The target is a DUF1707 domain-containing protein from Synechococcaceae cyanobacterium SM2_3_1, and the sequence used here may be a single domain of it. The binder is an antibody Fv.

Target: MDIASVRAIVDRALADGKLTAAEHDEIEAAILADGVVTVEEMELLESIAEQVRQGQIELIGPDGRPV

Starting design: VH: QVQLQESGPGLVAPSQSLSITCTVSGFSLSSSSVNWVRQPPGKGLEWLGMISSNGRTFYNSALKSRLSISKDNSKSQVFLKMNSLHTDDTARYYCARTYFFGIKYWGQGTTLTVSS VL: DIVLTQSPASLSASVGETVTITCRASGNVRSWLAWYQQKQGKSPQLLVYYASVLVDGVPSRFSGSGSGTQYSLKINSLQPEDFGSYYCQHDYNFPYTFGGGTKLEIK

Folding the sequences together gives this model.
Amino acid sequence: MDIASVRAIVDRALADGKLTAAEHDEIEAAILADGVVTVEEMELLESIAEQVRQGQIELIGPDGRPV
Amino acid sequence: QVQLQESGPGLVAPSQSLSITCTVSGFSLSSSSVNWVRQPPGKGLEWLGMISSNGRTFYNSALKSRLSISKDNSKSQVFLKMNSLHTDDTARYYCARTYFFGIKYWGQGTTLTVSS
Amino acid sequence: DIVLTQSPASLSASVGETVTITCRASGNVRSWLAWYQQKQGKSPQLLVYYASVLVDGVPSRFSGSGSGTQYSLKINSLQPEDFGSYYCQHDYNFPYTFGGGTKLEIK
Repeated sequence: MDIASVRAIVDRALADGKLTAAEHDEIEAAILADGVVTVEEMELLESIAEQVRQGQIELIGPDGRPV
Repeated sequence: QVQLQESGPGLVAPSQSLSITCTVSGFSLSSSSVNWVRQPPGKGLEWLGMISSNGRTFYNSALKSRLSISKDNSKSQVFLKMNSLHTDDTARYYCARTYFFGIKYWGQGTTLTVSS
Repeated sequence: DIVLTQSPASLSASVGETVTITCRASGNVRSWLAWYQQKQGKSPQLLVYYASVLVDGVPSRFSGSGSGTQYSLKINSLQPEDFGSYYCQHDYNFPYTFGGGTKLEIK
């Protein structure tokens, strides 16, 4: 999975305000795939974390409940 | 429910090798990262390493030459191996799942004592 | 490797008091800092991630703050269940590391 695919997941999460456990797992797998986190990937992760901090995205655990 | 459970030998002599198994349920190892963390009696937490969903491994710098983390996705098991044990390796060993931006799900830990 | 220095190493406080625990990083961790609570005989529990985001179900009397190399965990109006050990941990880069811990005891 490339950075464009990760951005697509983020866009879907922004549209409904939720990031699911499965979506997080896909993002993590893509970012750690080669053992090196790029500046672009780090900035994307920081954007997600900031949107969670601001309440724009809610993290949803594997049990369907907020994290 | 997400659960992790460690199992290990309990008591091992110095210079021998440790093997601890983490059995997981409620999530897939093919899609999640698992951390190993230890805690010597009365002391703090020490991160040992992590195995990612894709099987990439990352290790504590000081212990890297003695550690190996592997997994079997089909058995839902993660393995910690440590060679050349010292009495200082006496600790409670945890496996724990990374979730989003933190280590949210922890096993109850298993105690290893390294003693003659 | 990034070293996390927690202070104080221990403190005693009464129920109802407000306490602050600090975590100083030897390099910029860009808010990739988590806080854990560990009660005696139990596994650690994640309280805060990304410096200031509370895990769901953690009481609002807990708050995390900071940026760069300086981070804090504040506990307002301590309750009996808040006594135990607290650890900071960074996940900015590998290897991850923990702070040395802070033991919070009832006075």

Numbering runs sequentially along each chain. Binder residues carry VH or VL, and unlabelled residues are the target's. All structures and changes in binding come from computation, not measurement.

The site is mostly helical, running from A21 to A33 and from M42 to R53, with strand residues L19, T20, L59 and I60 and loops around G35, P62 and V67. It mixes hydrophobic surface with the acids D25, E28, E46 and E50 and the basic R53. In the starting design, CDR-H3 sets VH Y99, VH F100 and VH F101 against largely hydrophobic surface, while VH R97 pairs with D25. CDR-H2 lies along A33 to G35, and the VL loops cover the helix from M42 to R53.

## Round 1: VL Y92->N

VL Y92->N vs. the running best, here the starting design, is a tie in predicted binding. The CDR-L3 tyrosine rests against M42, which the smaller, polar asparagine only grazes. VL W32 also loses its hydrogen bond to E46, while VH Y105 gains contact with P62. The ring on M42 seems dispensable, but the mutation is not carried forward.

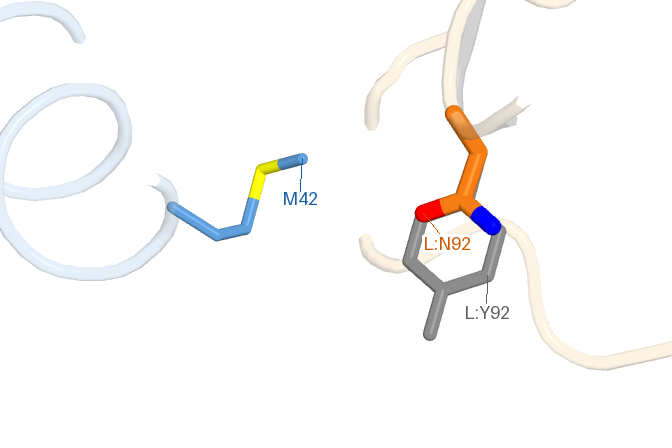
VL Y92->N beside M42, with the old side chain in gray, the new one in orange and the target in blue. Each close-up shows one of several predicted models, with close polar atoms joined by dashes; some don't hold up in repeat predictions, and the text doesn't count them.

## Round 2: VH S32->Y/R56->T

If the binder takes on VH S32->Y/R56->T, its predicted engagement with the target is severely impaired. VH S32, in CDR-H1, sits at the margin of D25 and E28. VH R56, in CDR-H2, lies along A33, D34 and G35 and hydrogen-bonds to the D34 backbone. The variant cannot be placed reliably on the target. Tyrosine may be too bulky, or threonine too short, and this round cannot separate the two.

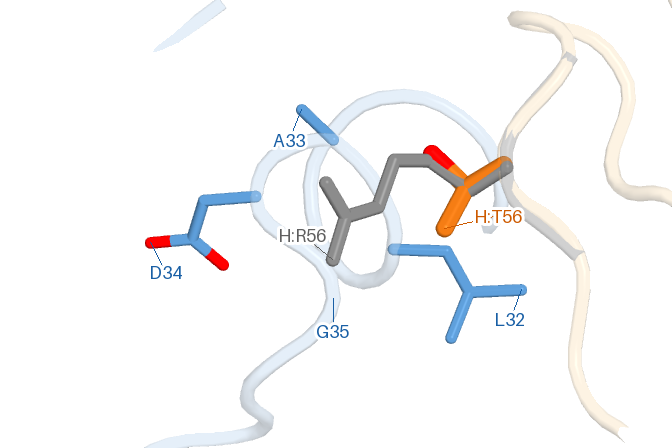
VH R56->T near L32, A33, D34 and G35, with the variant laid onto the earlier design's pose.

## Round 3: VL Y50->R

The computed verdict on VL Y50->R is strongly detrimental. This CDR-L2 tyrosine lies against A49 and R53, with a backbone hydrogen bond to the latter. With arginine, no dependable binding mode emerges. Giving up the flat ring and bringing a positive charge near R53 are both plausible costs.

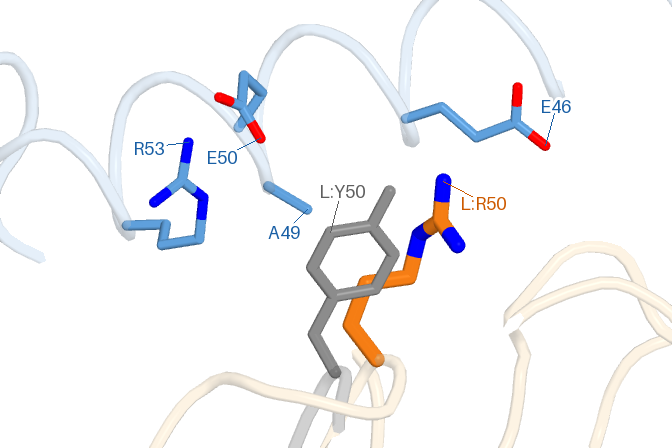
VL Y50->R with E46, A49, E50 and R53.

## Round 4: VL R30->N

VL R30->N vs. the running best gives the predicted advantage to the running best. The CDR-L1 arginine forms a salt bridge with E46. Asparagine still reaches that carboxylate, but through a neutral hydrogen bond, which suggests that the charge pairing itself matters.

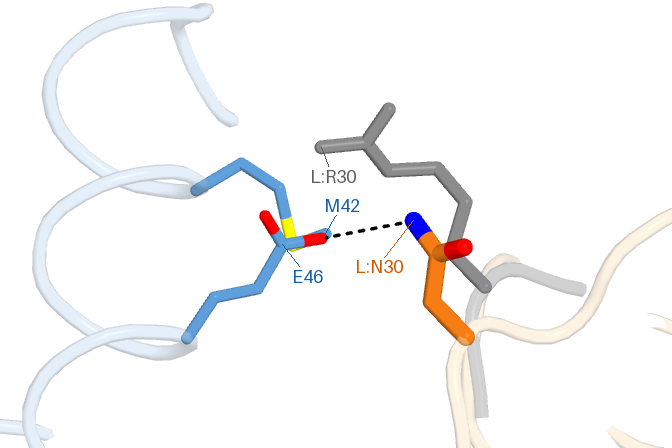
VL R30->N with M42 and E46.

## Round 5: VL V53->Y

With VL V53->Y, the binder's hold on the target is expected to be greatly impaired. The valine, in CDR-L2, nestles against R53, and the tyrosine variant has no trustworthy placement. A large ring may not fit where a compact, branched side chain does, though there are no new contacts to confirm this.

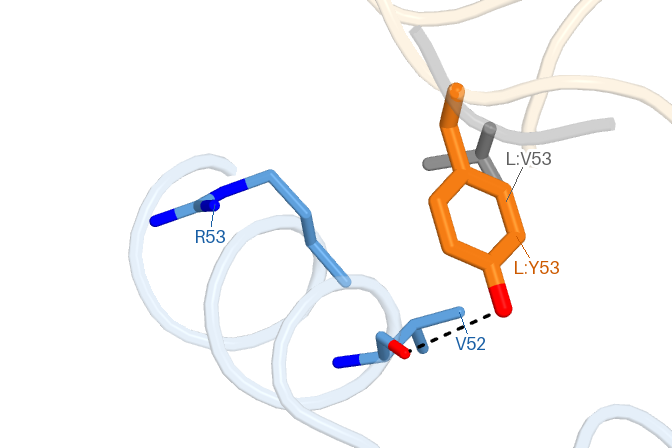
VL V53->Y with V52 and R53.

## Round 6: VH F58->W

VH F58->W is predicted to be beneficial. The CDR-H2 phenylalanine lies on G35, where the lack of a side chain leaves the backbone open to a flat ring. Tryptophan keeps that contact and extends to L32, plausibly burying more hydrophobic surface.

Elsewhere, VH N54 and VH Y99 gain hydrogen bonds to the backbone of A33 and A21 respectively, and VH K104 leaves V67. This variant becomes the running best.

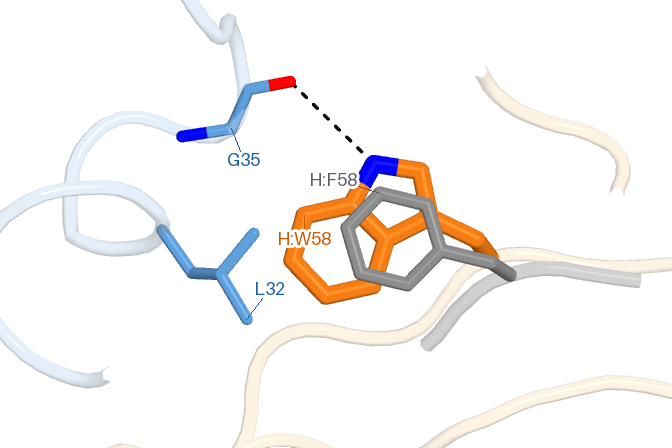
VH F58->W with L32 and G35.

## Round 7: VH Y99->E

VH Y99->E vs. the running best comes out level in modelled binding. The CDR-H3 tyrosine spreads over A21, H24, I60, G61, P62 and V67, hydrogen-bonding to the A21 and I60 backbone. Glutamate merely brushes G61, P62 and V67. VL W32 gains contact with A49, and VL S52 loses its hydrogen bond to R53.

The contacts do not explain why so large a loss costs so little. The tyrosine stays in the running best.

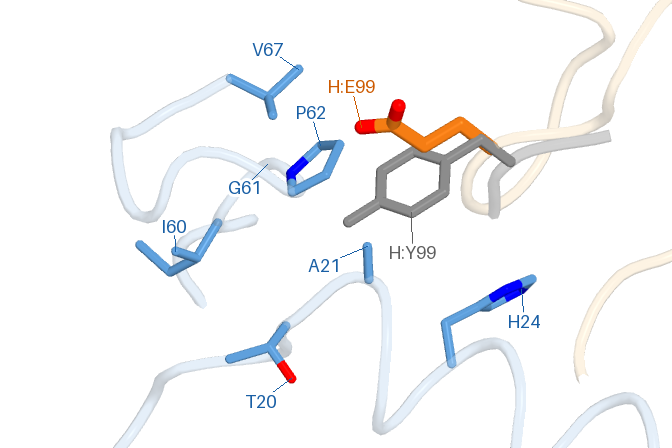
VH Y99->E with T20, A21, H24, I60, G61, P62 and V67.

## Round 8: VL R30->Y

If the binder takes on VL R30->Y, its engagement will likely be badly impaired, according to the prediction. The salt bridge to E46 goes, and the complex can no longer be modelled with confidence. Like asparagine in round 4, tyrosine lacks the positive charge, and its bulk may explain why it fares worse still.

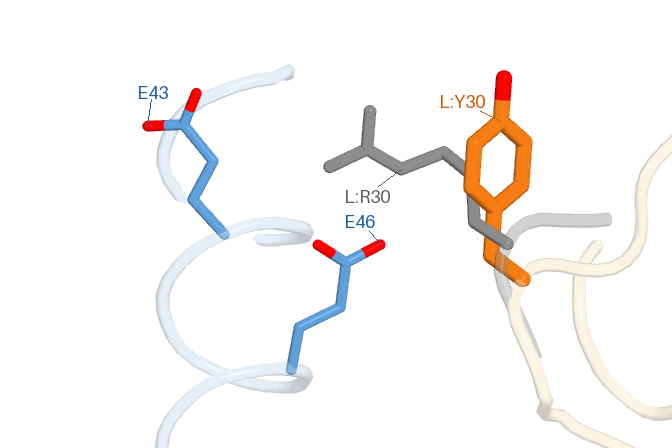
VL R30->Y with E43 and E46.

## Round 9: VL S52->R

The predicted effect of VL S52->R is detrimental. The CDR-L2 serine accepts a hydrogen bond from R53. Arginine presses against that residue instead, bringing like charges together, and repulsion is the probable cost. VH Y99 also loses its bond to the A21 backbone, and VL D56 slips off V67.

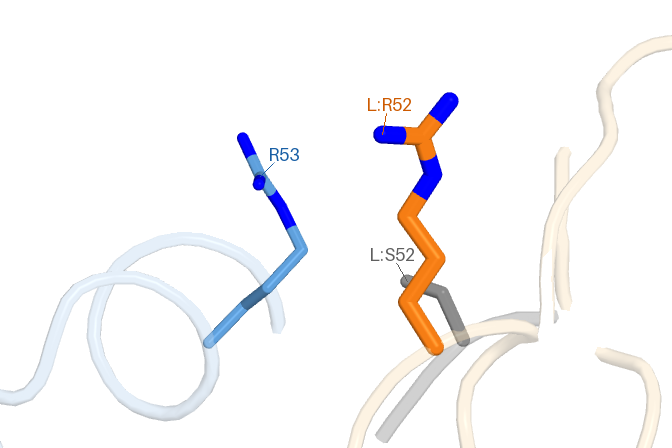
VL S52->R beside R53.

## Round 10: VL Y50->N

VL Y50->N vs. the running best leaves the running best far ahead in predicted binding. The ring that covers A49 and R53 gives way to a small amide, and no convincing complex results. Since a neutral replacement fares as badly as arginine did in round 3, loss of the tyrosine's packing is the simplest explanation for both.

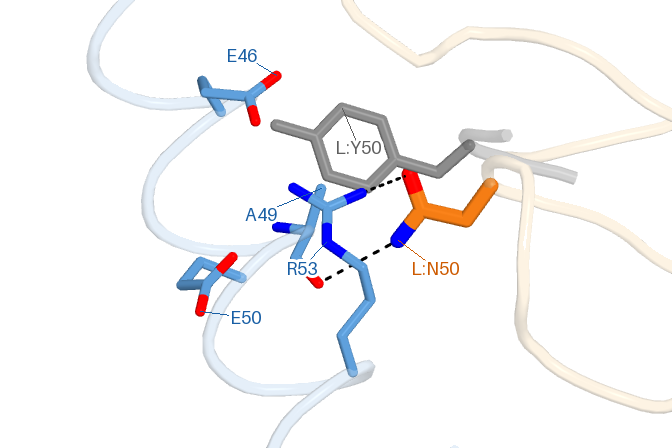
VL Y50->N with E46, A49, E50 and R53.

## Round 11: VH T98->S/Y105->D

Adopting VH T98->S/Y105->D is expected to impair engagement sharply. Both CDR-H3 residues are peripheral, with VH T98 skimming H24 and E28 and VH Y105 skimming P62. Neither replacement keeps a lasting target contact. VH W58 comes off G35, and the backbone bonds from VH N54 to A33 and VH Y99 to A21 disappear, although VH K104 regains V67.

The original pair may support the shape of the loop, but the penalty cannot be assigned to either mutation alone.

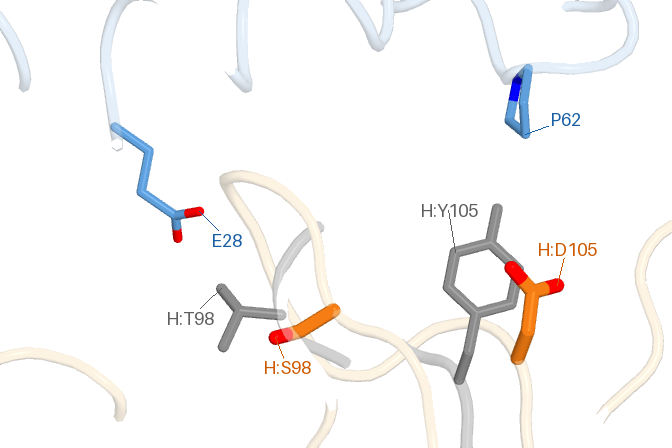
VH T98->S/Y105->D with E28 and P62.

## Round 12: VH R56->V

For VH R56->V, the computed verdict is beneficial. The arginine now lies on D34 and G35 and hydrogen-bonds to the A33 backbone, whereas valine makes only glancing contact with L32, A33 and G35. The bonds from VH N54 to A33 and VH Y99 to A21 are lost too, so the contacts do not account for the gain. A small nonpolar residue may be easier to accommodate here than a long, charged one.

This variant becomes the running best. Valine resembles threonine in shape, so suspicion for round 2 shifts toward VH S32->Y, without proof.

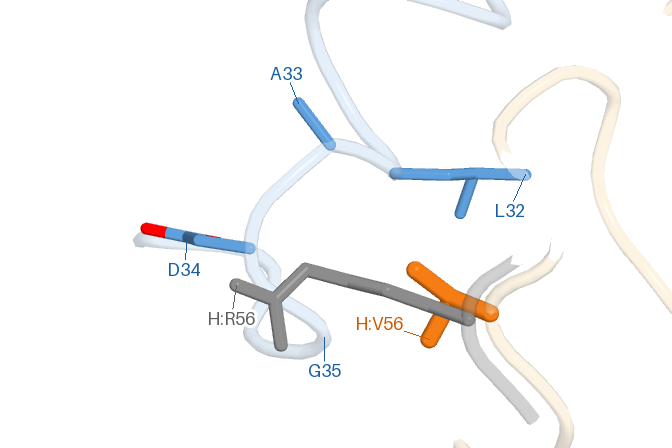
VH R56->V with L32, A33, D34 and G35.

## Round 13: VH N54->Q/Y99->E

VH N54->Q/Y99->E vs. the running best gives the predicted advantage to the variant. In CDR-H2, asparagine hardly reaches A29 and A33, while the longer glutamine settles on A33. In CDR-H3, glutamate keeps only P62 from the tyrosine's broad footprint, and neighbouring VH F100 spreads onto T20, A21 and I60. Contacts from VH V2 to P62 and VH S31 to D25 go, as does a backbone hydrogen bond between VH S33 and E28.

Removing the tyrosine may let VH F100 seat more fully, but VH Y99->E alone was neutral in round 7, so this round credits only the pair. Both mutations join the running best.

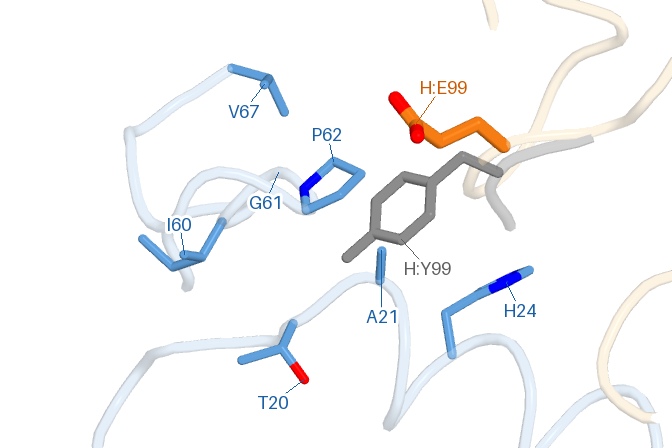
VH Y99->E with T20, A21, H24, I60, G61, P62 and V67.

## Round 14: VL A51->I

If the binder takes on VL A51->I, its predicted engagement is preserved. The CDR-L2 alanine has no persistent target contact, and isoleucine just grazes R53, while VL V53 gains contact with V52. The position seems too peripheral for extra hydrophobic bulk to help, and the alanine stays.

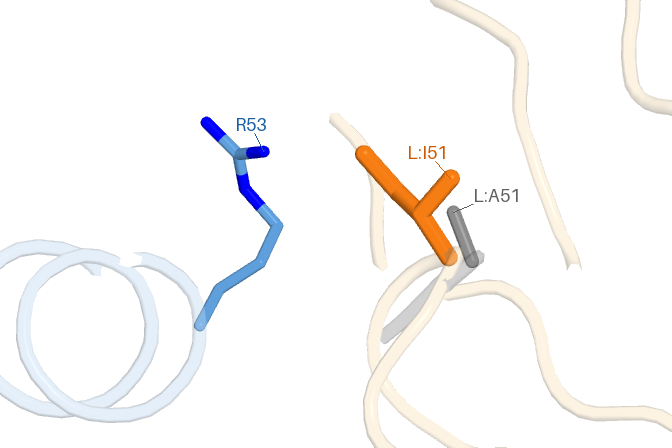
VL A51->I near R53.

## Round 15: VH W58->F

The reversal VH W58->F is computed to be inconsequential. Tryptophan at this stage rests on G35, and phenylalanine reaches both G35 and L32. The advantage of tryptophan in round 6 therefore seems to depend on the surrounding residues, perhaps on which ring gets to L32. The running best keeps tryptophan.

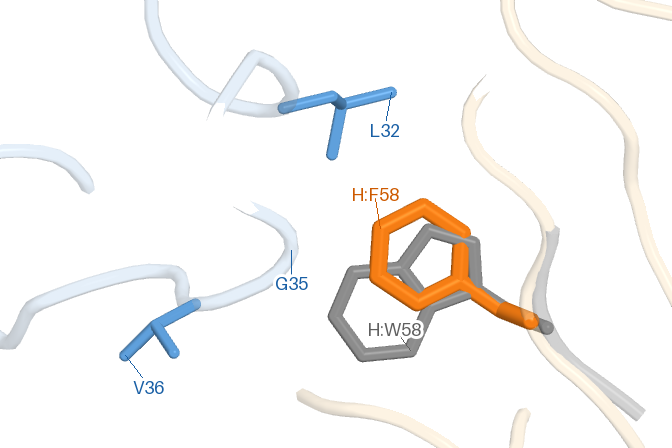
VH W58->F with L32, G35 and V36.

## Round 16: VH Q54->N

VH Q54->N vs. the running best is a draw in predicted binding. Glutamine's contact with A33 is exchanged for a hydrogen bond from asparagine to the A29 backbone, and VL Y50 loses its packing on E50. Either amide serves, which suggests that the gain in round 13 owes more to VH Y99->E, in a design already carrying VH V56. Glutamine is retained.

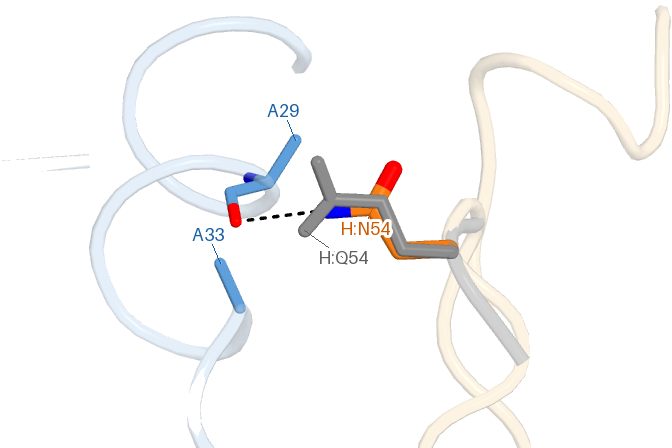
VH Q54->N with A29 and A33.

## The resulting design

The best design overall is the one from round 13, carrying VH N54->Q/R56->V/F58->W/Y99->E with VL unchanged. It is predicted to bind far better than the start, and its interface is modelled with confidence.

Final design: VH: QVQLQESGPGLVAPSQSLSITCTVSGFSLSSSSVNWVRQPPGKGLEWLGMISSQGVTWYNSALKSRLSISKDNSKSQVFLKMNSLHTDDTARYYCARTEFFGIKYWGQGTTLTVSS VL: DIVLTQSPASLSASVGETVTITCRASGNVRSWLAWYQQKQGKSPQLLVYYASVLVDGVPSRFSGSGSGTQYSLKINSLQPEDFGSYYCQHDYNFPYTFGGGTKLEIK

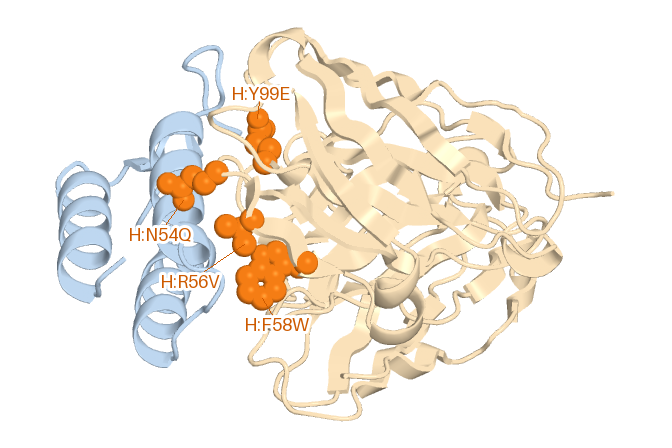
The whole final complex, with the target in pale blue, the binder in pale orange and the side chains that differ from the start as orange spheres.

## What the target wants

The predictions favor an aromatic center flanked by charge pairs. VH F100 covers L19, T20, A21, H24, L59, I60 and V67, VH F101 meets H24 and A49, and VL W32 lies along M42, L45, E46 and A49. Nearby, VH R97 pairs with D25 and VH S33 hydrogen-bonds to E28. None of these was mutated, so their importance is inferred from contacts.

Among the tested positions, the predictions favor a positive charge at VL 30 for E46, tyrosine at VL 50 for A49, E50 and R53, and compact, uncharged residues at VL 52 and VL 53. On the VH side, they favor valine over arginine at 56, an aromatic ring at 58 over G35, and either amide at 54. Glutamate suits VH 99 once the other CDR-H2 changes at 56 and 58 are in place. VL 51 and VL 92 tolerate the replacements tried.

The changes to avoid are positive charge or extra bulk crowding R53, removal of the VL Y50 ring or the salt bridge to E46, and the paired mutations VH S32->Y/R56->T and VH T98->S/Y105->D.